User: The target is an MPN domain-containing protein from Sphingomonas.

Target sequence: MRMSFLAPILQPVHAYDLVLPLLTGSVKHERGEAAAFVYCDGAGRLRGMRQVRSSLRDAVDLSLRQIVKDAIDCDAELVVMAHNHPSGESWPSRADRDATRRIATALHAIGIRLHDHLIVAGRQQWSFRAEGLL

Starting antibody Fv, numbered sequentially along each chain: VH: QITLKESGPTLVKPTQTLTLTCTFSGFSLNLGGLIVSWIRQPPGKALEWLASINYDDKKDNNPSLKSRLTVTKDTSKNQVVLTMTNMDPVDTATYYCARGYDFGDGGSLIDVWGQGTLVTVSS VL: DIQMTQSPSSLSTSVGDRVTITCRASQGIDNKLAWYQQKPGKAPKLLIYAASHTMSGVASRFSGSGSGTDFTFTISSLQPEDVATYFCQQFYSASATFGQGTKLEIK

The two are predicted to dock like this:
């Protein structure tokens, strides 16, 4: 379980809480679909962020290479992502689950954890990790 | 580990131009979400924000000093440079560079500070 | 400019006492307020952001509350290592402004 990432233990959740408003805010006000990715060290401190103004499916199809490159270039240990649902539904679609699996698989293959995926729908948020899907 | 370090002269004469360099590691200004700021603290006084620059080269200067301040960056070297013209003894202070979270609505939350460098302005 | 008015300017109290420091903003700033600890000769250290969220590694005796214009920082039981200057910062506008600080000492 447990560690270069974890020793942590500790309190990665508290540490990445500093980046969550930044991450969700980057997509919350978009009128169209947008996705965003924050790249963090093992303690959850931000090393950089990228936003893609497209559906999550299109972001993965067009930008997965760039997402992996960003994570490597900033020496990330964790990635947290978000996308918005302008429709107002806060739970994930099947396409959202498939896209999340592709991103997690790519990052895991190079030793980087996709820590969470947040869906932003109006004032509501939905977490893949809190719901056991990560 | 995220670090920032200020470098430059510690003594300048009145009317000279001060140039300070902030060298940072553990994050990138090639990516969004972050901003680097310069803040000073005169001995025994409150902190004063000077200038900021983000990844997209958006720059903000303290309006009370704006004509005296220039901030630039070299993201390939992880450096941000502050230039402040026409120095005066009242500008004696510890100068910090710091990074913050850029929330896109104007403000930034500063989370990591450099150790600071004391700049003395005297004849 | 958003003025941050902090009180008290200094405070001397005993180990174990509860400490309360306030900041008032000259306009509404939602929860976009941070609290810092600065020990003599050192850079500030961020303790609390968004008015009430503690940074990782910050002792549980530190807390913050408030929104809008009125904000409170509390140390529930003062310890010797807490001797420092504490100040607030608004991060609502690009022109960051800071409270003047509260110097905390032990009797």

Expert: Every structure and binding outcome here is a computed prediction, not a measurement.

User: The first trial is VL M55L, at a methionine that rests against target L18. What happens?

Expert: Predicted binding is stronger, and this variant becomes the parent. The leucine contacts target H14 instead, while VH L31 loses its contact with target C74. These shifts do not clearly explain the gain.

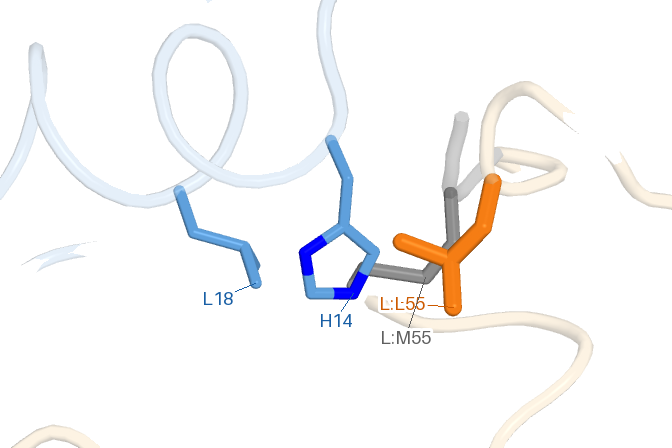
VL M55L beside target H14 and L18, with the old side chain gray, the new one orange and target residues blue. These views use one predicted model apiece and draw its polar contacts as dashes; some don't hold up in repeat predictions, and the text doesn't count them.

User: What about VH L31N and D105S with VL D30S? VH L31 lies against target Y39, G48 and D70, and neither aspartate has a steady target contact.

Expert: The variant is far less likely to bind, by the model, so the parent stays. No reliable pose emerges. A polar asparagine may be a poor replacement for leucine's nonpolar surface, though the other substitutions could contribute.

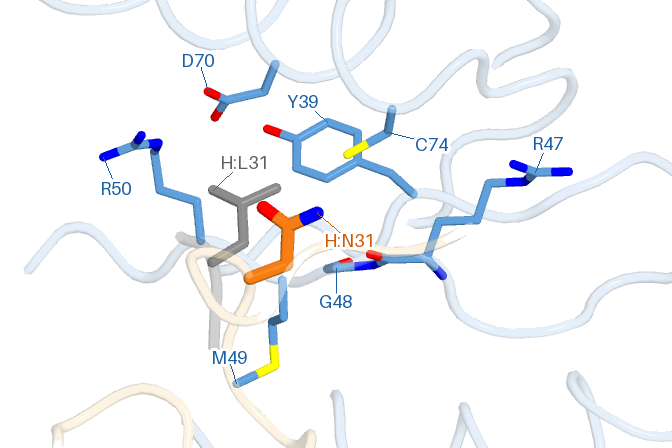
VH L31N overlaid on the parent's pose, near target Y39, G48 and D70.

User: Suppose that same leucine stays hydrophobic, with VH L31V, alongside VH G104R and D105L at CDR-H3 positions that lack steady contacts.

Expert: Predicted binding is much weaker, and the parent is kept. The model cannot place this antibody with confidence. Valine may be too short to reach the patch around target Y39, or the other two substitutions may reshape CDR-H3.

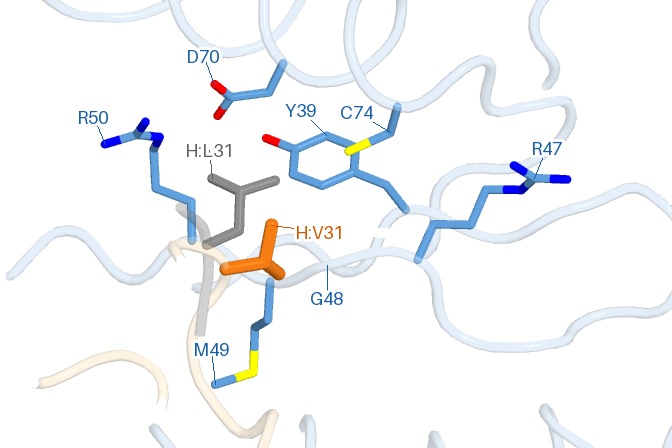
VH L31V overlaid on the parent's pose, near target Y39, G48 and D70.

User: Next come VH G26R and Y101F with VL Y49F. The VH G26 backbone hydrogen-bonds to target R47. VH Y101 touches target L18, V19 and L46 and bonds to the L46 backbone, while VL Y49, in the framework, meets target D17 and L18.

Expert: By the model, this combination is far less likely to bind, and it is dropped. Its pose is uncertain. Both tyrosines lose their hydroxyls, and the new arginine might be repelled by target R47, but these effects cannot be separated.

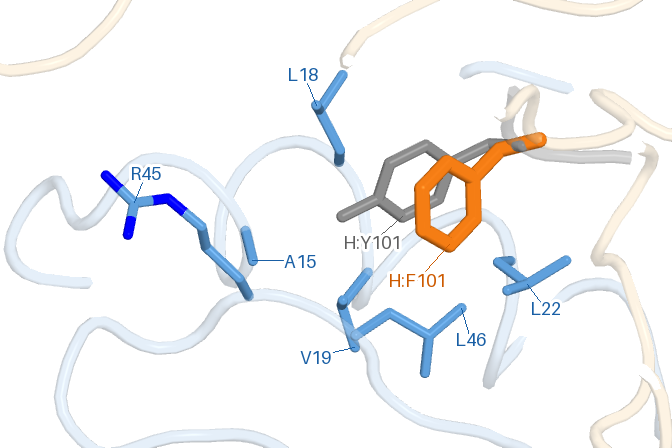
VH Y101F overlaid on the parent's pose, near target L18, V19 and L46.

User: How do VH G26Y, L34I and F103Y fare? G26 has that backbone bond to target R47, L34 sits against target L46 and R47, and F103 covers target P21 and L22.

Expert: They give stronger predicted binding, and all three enter the parent. VH Y26 keeps the backbone bond and also leans on target R47, while VH I34 retains the leucine's contacts. VH Y103 still covers the same helical residues and adds a hydrogen bond to the backbone of target L18. The added packing and bond plausibly help, although no single substitution can be credited.

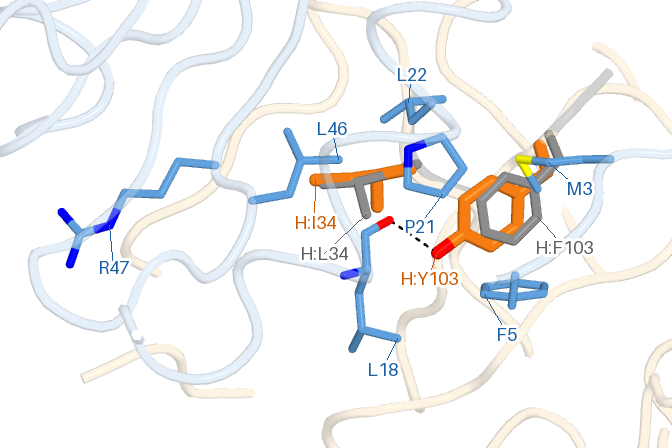
VH F103Y and L34I with target L18, P21, L22, L46 and R47.

User: And VL Y92W? This CDR-L3 tyrosine makes no consistent contact with the target.

Expert: Predicted binding is about the same, so the parent keeps tyrosine. Tryptophan finds no lasting contact either, which probably explains why the larger ring matters little.

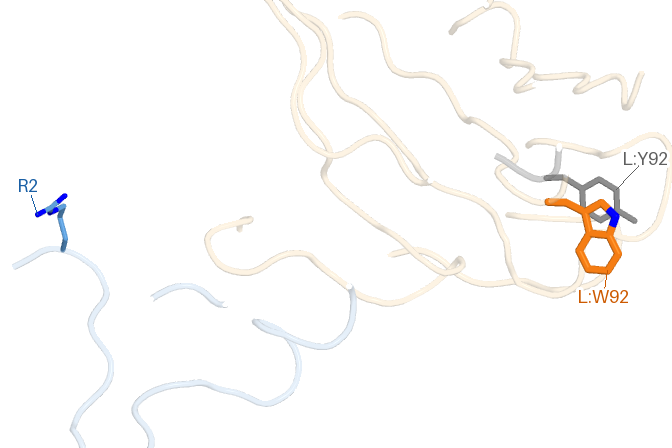
VL Y92W with target R2.

User: What does VH I34K do, where isoleucine touches target L46 and R47?

Expert: It makes predicted binding far weaker, and isoleucine stays. There is no dependable pose to inspect, but a positive charge probably sits badly between the nonpolar L46 and the positive R47 of the target.

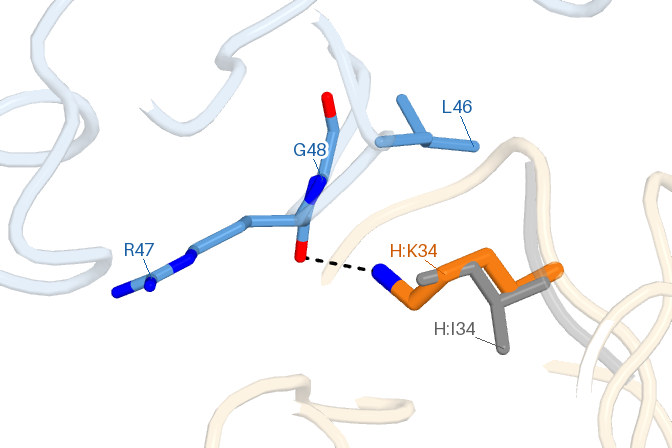
VH I34K with target L46, R47 and G48.

User: Its neighbor VH G33 only grazes target L22, L46 and M49. What about G33F?

Expert: That variant is much less likely to bind, by the model, and is set aside. No convincing complex forms. The ring may not fit where CDR-H1 approaches the target, or the loop may need glycine's backbone freedom.

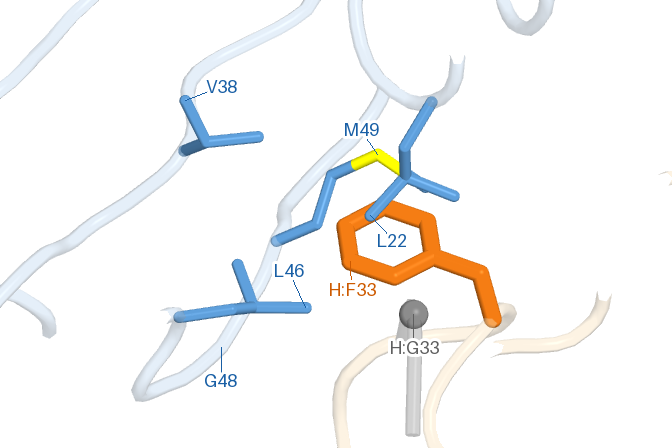
VH G33F overlaid on the parent's pose, near target L22, L46 and M49.

User: VH F27, also in CDR-H1, lies against target R47. How does F27D compare?

Expert: Predicted binding is much weaker, so phenylalanine remains. Aspartate could in principle pair with arginine, yet the model finds no settled pose. The ring may matter because it offers R47 a broad surface or supports the loop's shape.

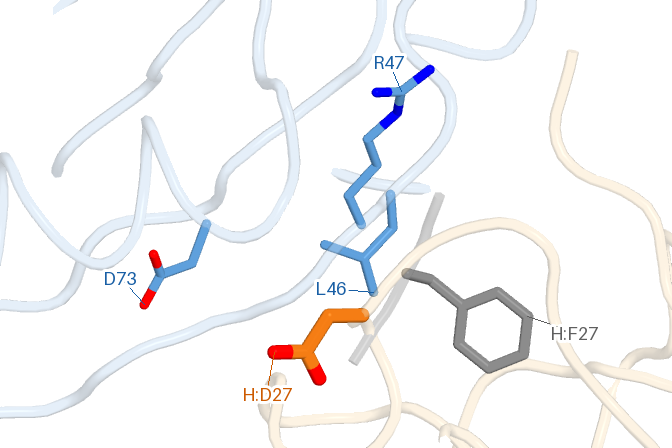
VH F27D overlaid on the parent's pose, near target L46, R47 and D73.

User: Consider VH S108L with VL L55Q and Y92D. In this parent VL L55 just brushes target L18, and the other two have no steady contacts.

Expert: The model rates this set far less likely to bind, and the parent is unchanged. The binding geometry is unresolved. Glutamine would put a polar group near target L18, but such sparse contacts do not explain so large a loss.

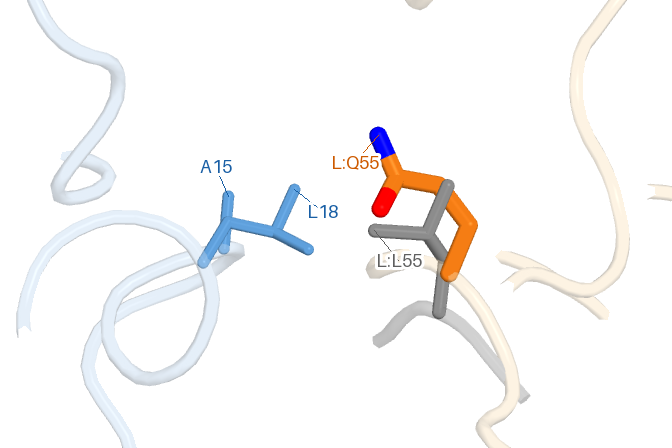
VL L55Q overlaid on the parent's pose, near target A15 and L18.

User: What about VH G33M, a flexible side chain at the glycine that skims target L22, L46 and M49?

Expert: Predicted binding is far weaker, and glycine is retained. As with phenylalanine, no trustworthy pose appears. Since both a rigid and a flexible side chain fare poorly, the position seems to need either very little bulk or glycine itself.

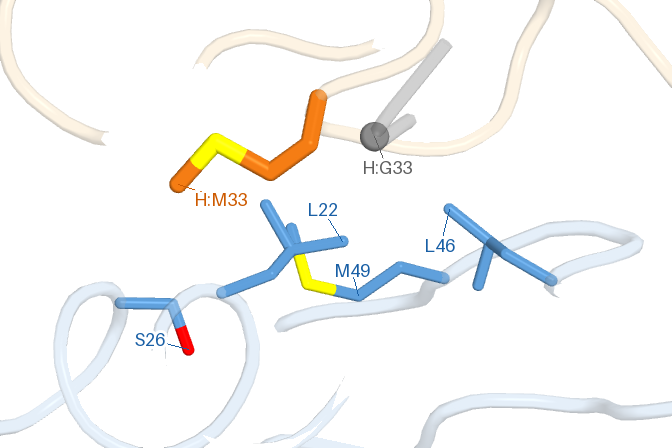
VH G33M overlaid on the parent's pose, near target L22, L46 and M49.

User: Now take VH L31Y, R99H and Y103P. L31 contacts target Y39, G48 and D70, and R99 bonds to the target L46 backbone. Y103 bonds to the target L18 backbone and covers P21 and L22.

Expert: Together they leave the antibody much less likely to bind, by the model, and none is kept. Without a reliable pose, each is a suspect. Tyrosine may crowd the leucine's site, histidine may fall short of the backbone, and proline removes an aromatic ring while constraining CDR-H3.

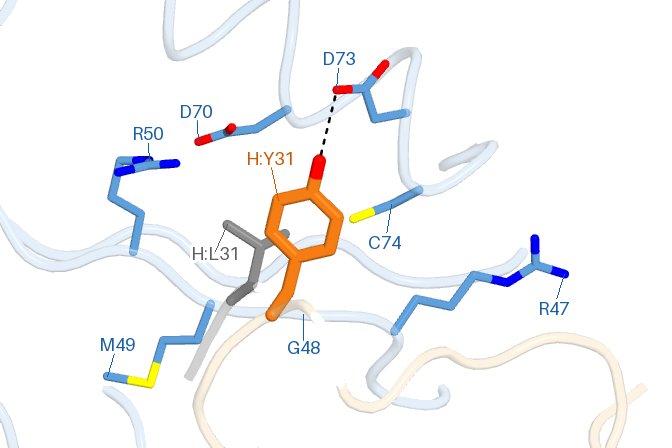
VH L31Y with target G48, M49, D70 and C74.

User: And VH L31R and Y101F with VL F91I? VH L31 occupies the same patch, VH Y101 touches target L18, V19 and L46, and VL F91 has no stable target contact.

Expert: The parent stands, as predicted binding is far weaker. The antibody has no well-defined placement. Every trial replacing VH L31 has fared badly, which suggests that leucine's size and nonpolar character suit the patch, though each carried other substitutions too.

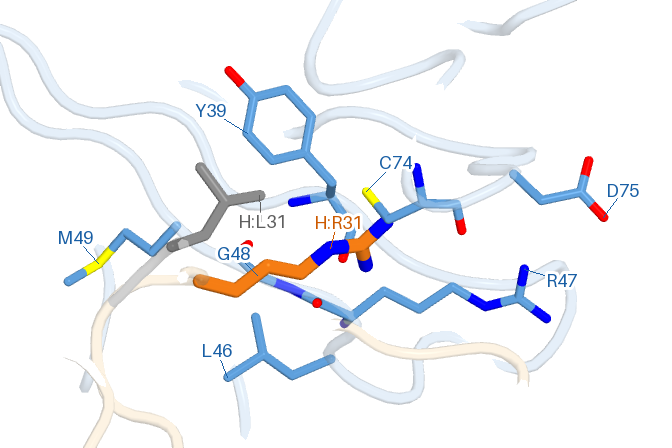
VH L31R overlaid on the parent's pose, near target Y39, G48 and C74.

User: What follows from VH Y26G and Y101L with VL N31D? VH Y26 has its packing and backbone bond with target R47, VH Y101 meets target L18, V19 and L46, and VL N31 lacks a steady contact.

Expert: This variant is more likely to bind, by the model, and becomes the parent. VH G26 only brushes target L46 and R47, VH L101 contacts target L18, and VL D31 has no steady partner on the target. Elsewhere, VL S56 gains hydrogen bonding to target D17 and VH D111 settles against target L18, while VH L109 leaves L18 and VH I34 leaves target R47. The smaller side chains may let the antibody reseat against the helix, but their individual effects are unknown.

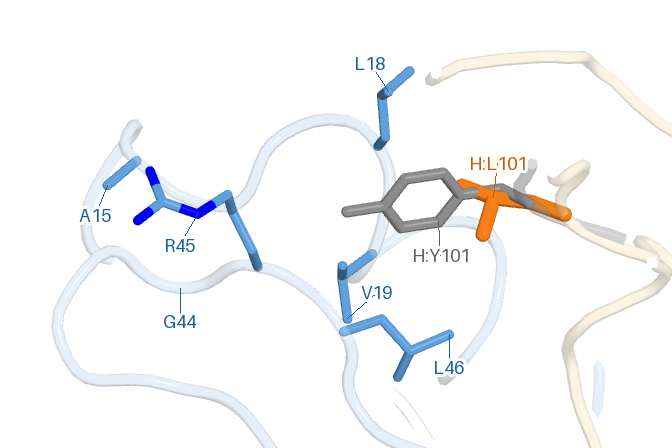
VH Y101L with target L18, V19 and L46.

User: How about VH G26S, F27S and I34L? G26 lightly touches target L46 and R47, F27 rests on R47, and I34 on L46.

Expert: Predicted binding is much weaker, so the parent holds. VH S26 hydrogen-bonds to target R47 and touches C74, VH S27 contacts target D73, and VH L34 stays on target L46. VH Q1 replaces VH I2 against target R45, and the backbone bond between VH S28 and target R47 disappears. Given the F27D result, losing the ring is a plausible cause, though it is not isolated here.

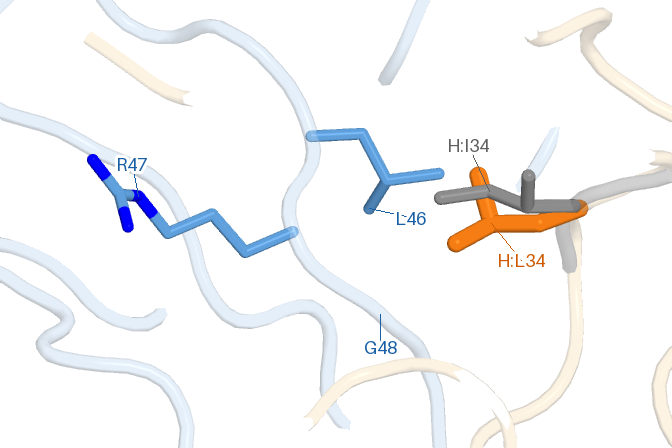
VH I34L with target L46, R47 and G48.

User: Which design ranks best overall?

Expert: The current parent does, with far stronger predicted binding than the start. It carries VH L34I, Y101L and F103Y plus VL N31D and M55L, with VH position 26 back at glycine.

Its sequence: VH: QITLKESGPTLVKPTQTLTLTCTFSGFSLNLGGIIVSWIRQPPGKALEWLASINYDDKKDNNPSLKSRLTVTKDTSKNQVVLTMTNMDPVDTATYYCARGLDYGDGGSLIDVWGQGTLVTVSS VL: DIQMTQSPSSLSTSVGDRVTITCRASQGIDDKLAWYQQKPGKAPKLLIYAASHTLSGVASRFSGSGSGTDFTFTISSLQPEDVATYFCQQFYSASATFGQGTKLEIK

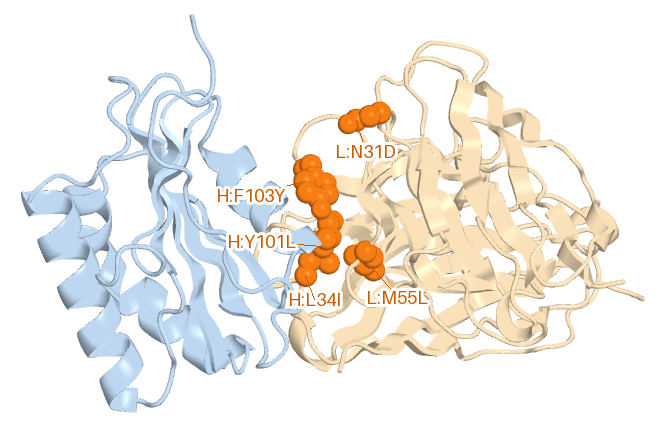
The final complex, with the target pale blue, the binder pale orange and side chains that differ from the start as orange spheres.

User: So what does this target want from a binder?

Expert: The predictions favor a close fit to two surfaces. Along target residues 45 to 49, VH S28 and G32 pair backbone to backbone with R47 and M49, and VH R99 bonds to the L46 backbone. Around those bonds, the favored VH residues are an aromatic F27 on target R47, leucine at 31 by target Y39, glycine at 33, and an aliphatic residue at 34 on target L46.

On the target helix, the predictions favor largely hydrophobic cover for L18, including VH L101 and VL L46, Y49 and L55. VH Y103 lies over target P21 and L22 while bonding to the L18 backbone, and VL S56 supplies a polar partner for target D17.

They argue most directly against bulk at VH 33, lysine at VH 34 and aspartate at VH 27. Replacing VH L31 also looks risky, although that evidence comes only from combined substitutions.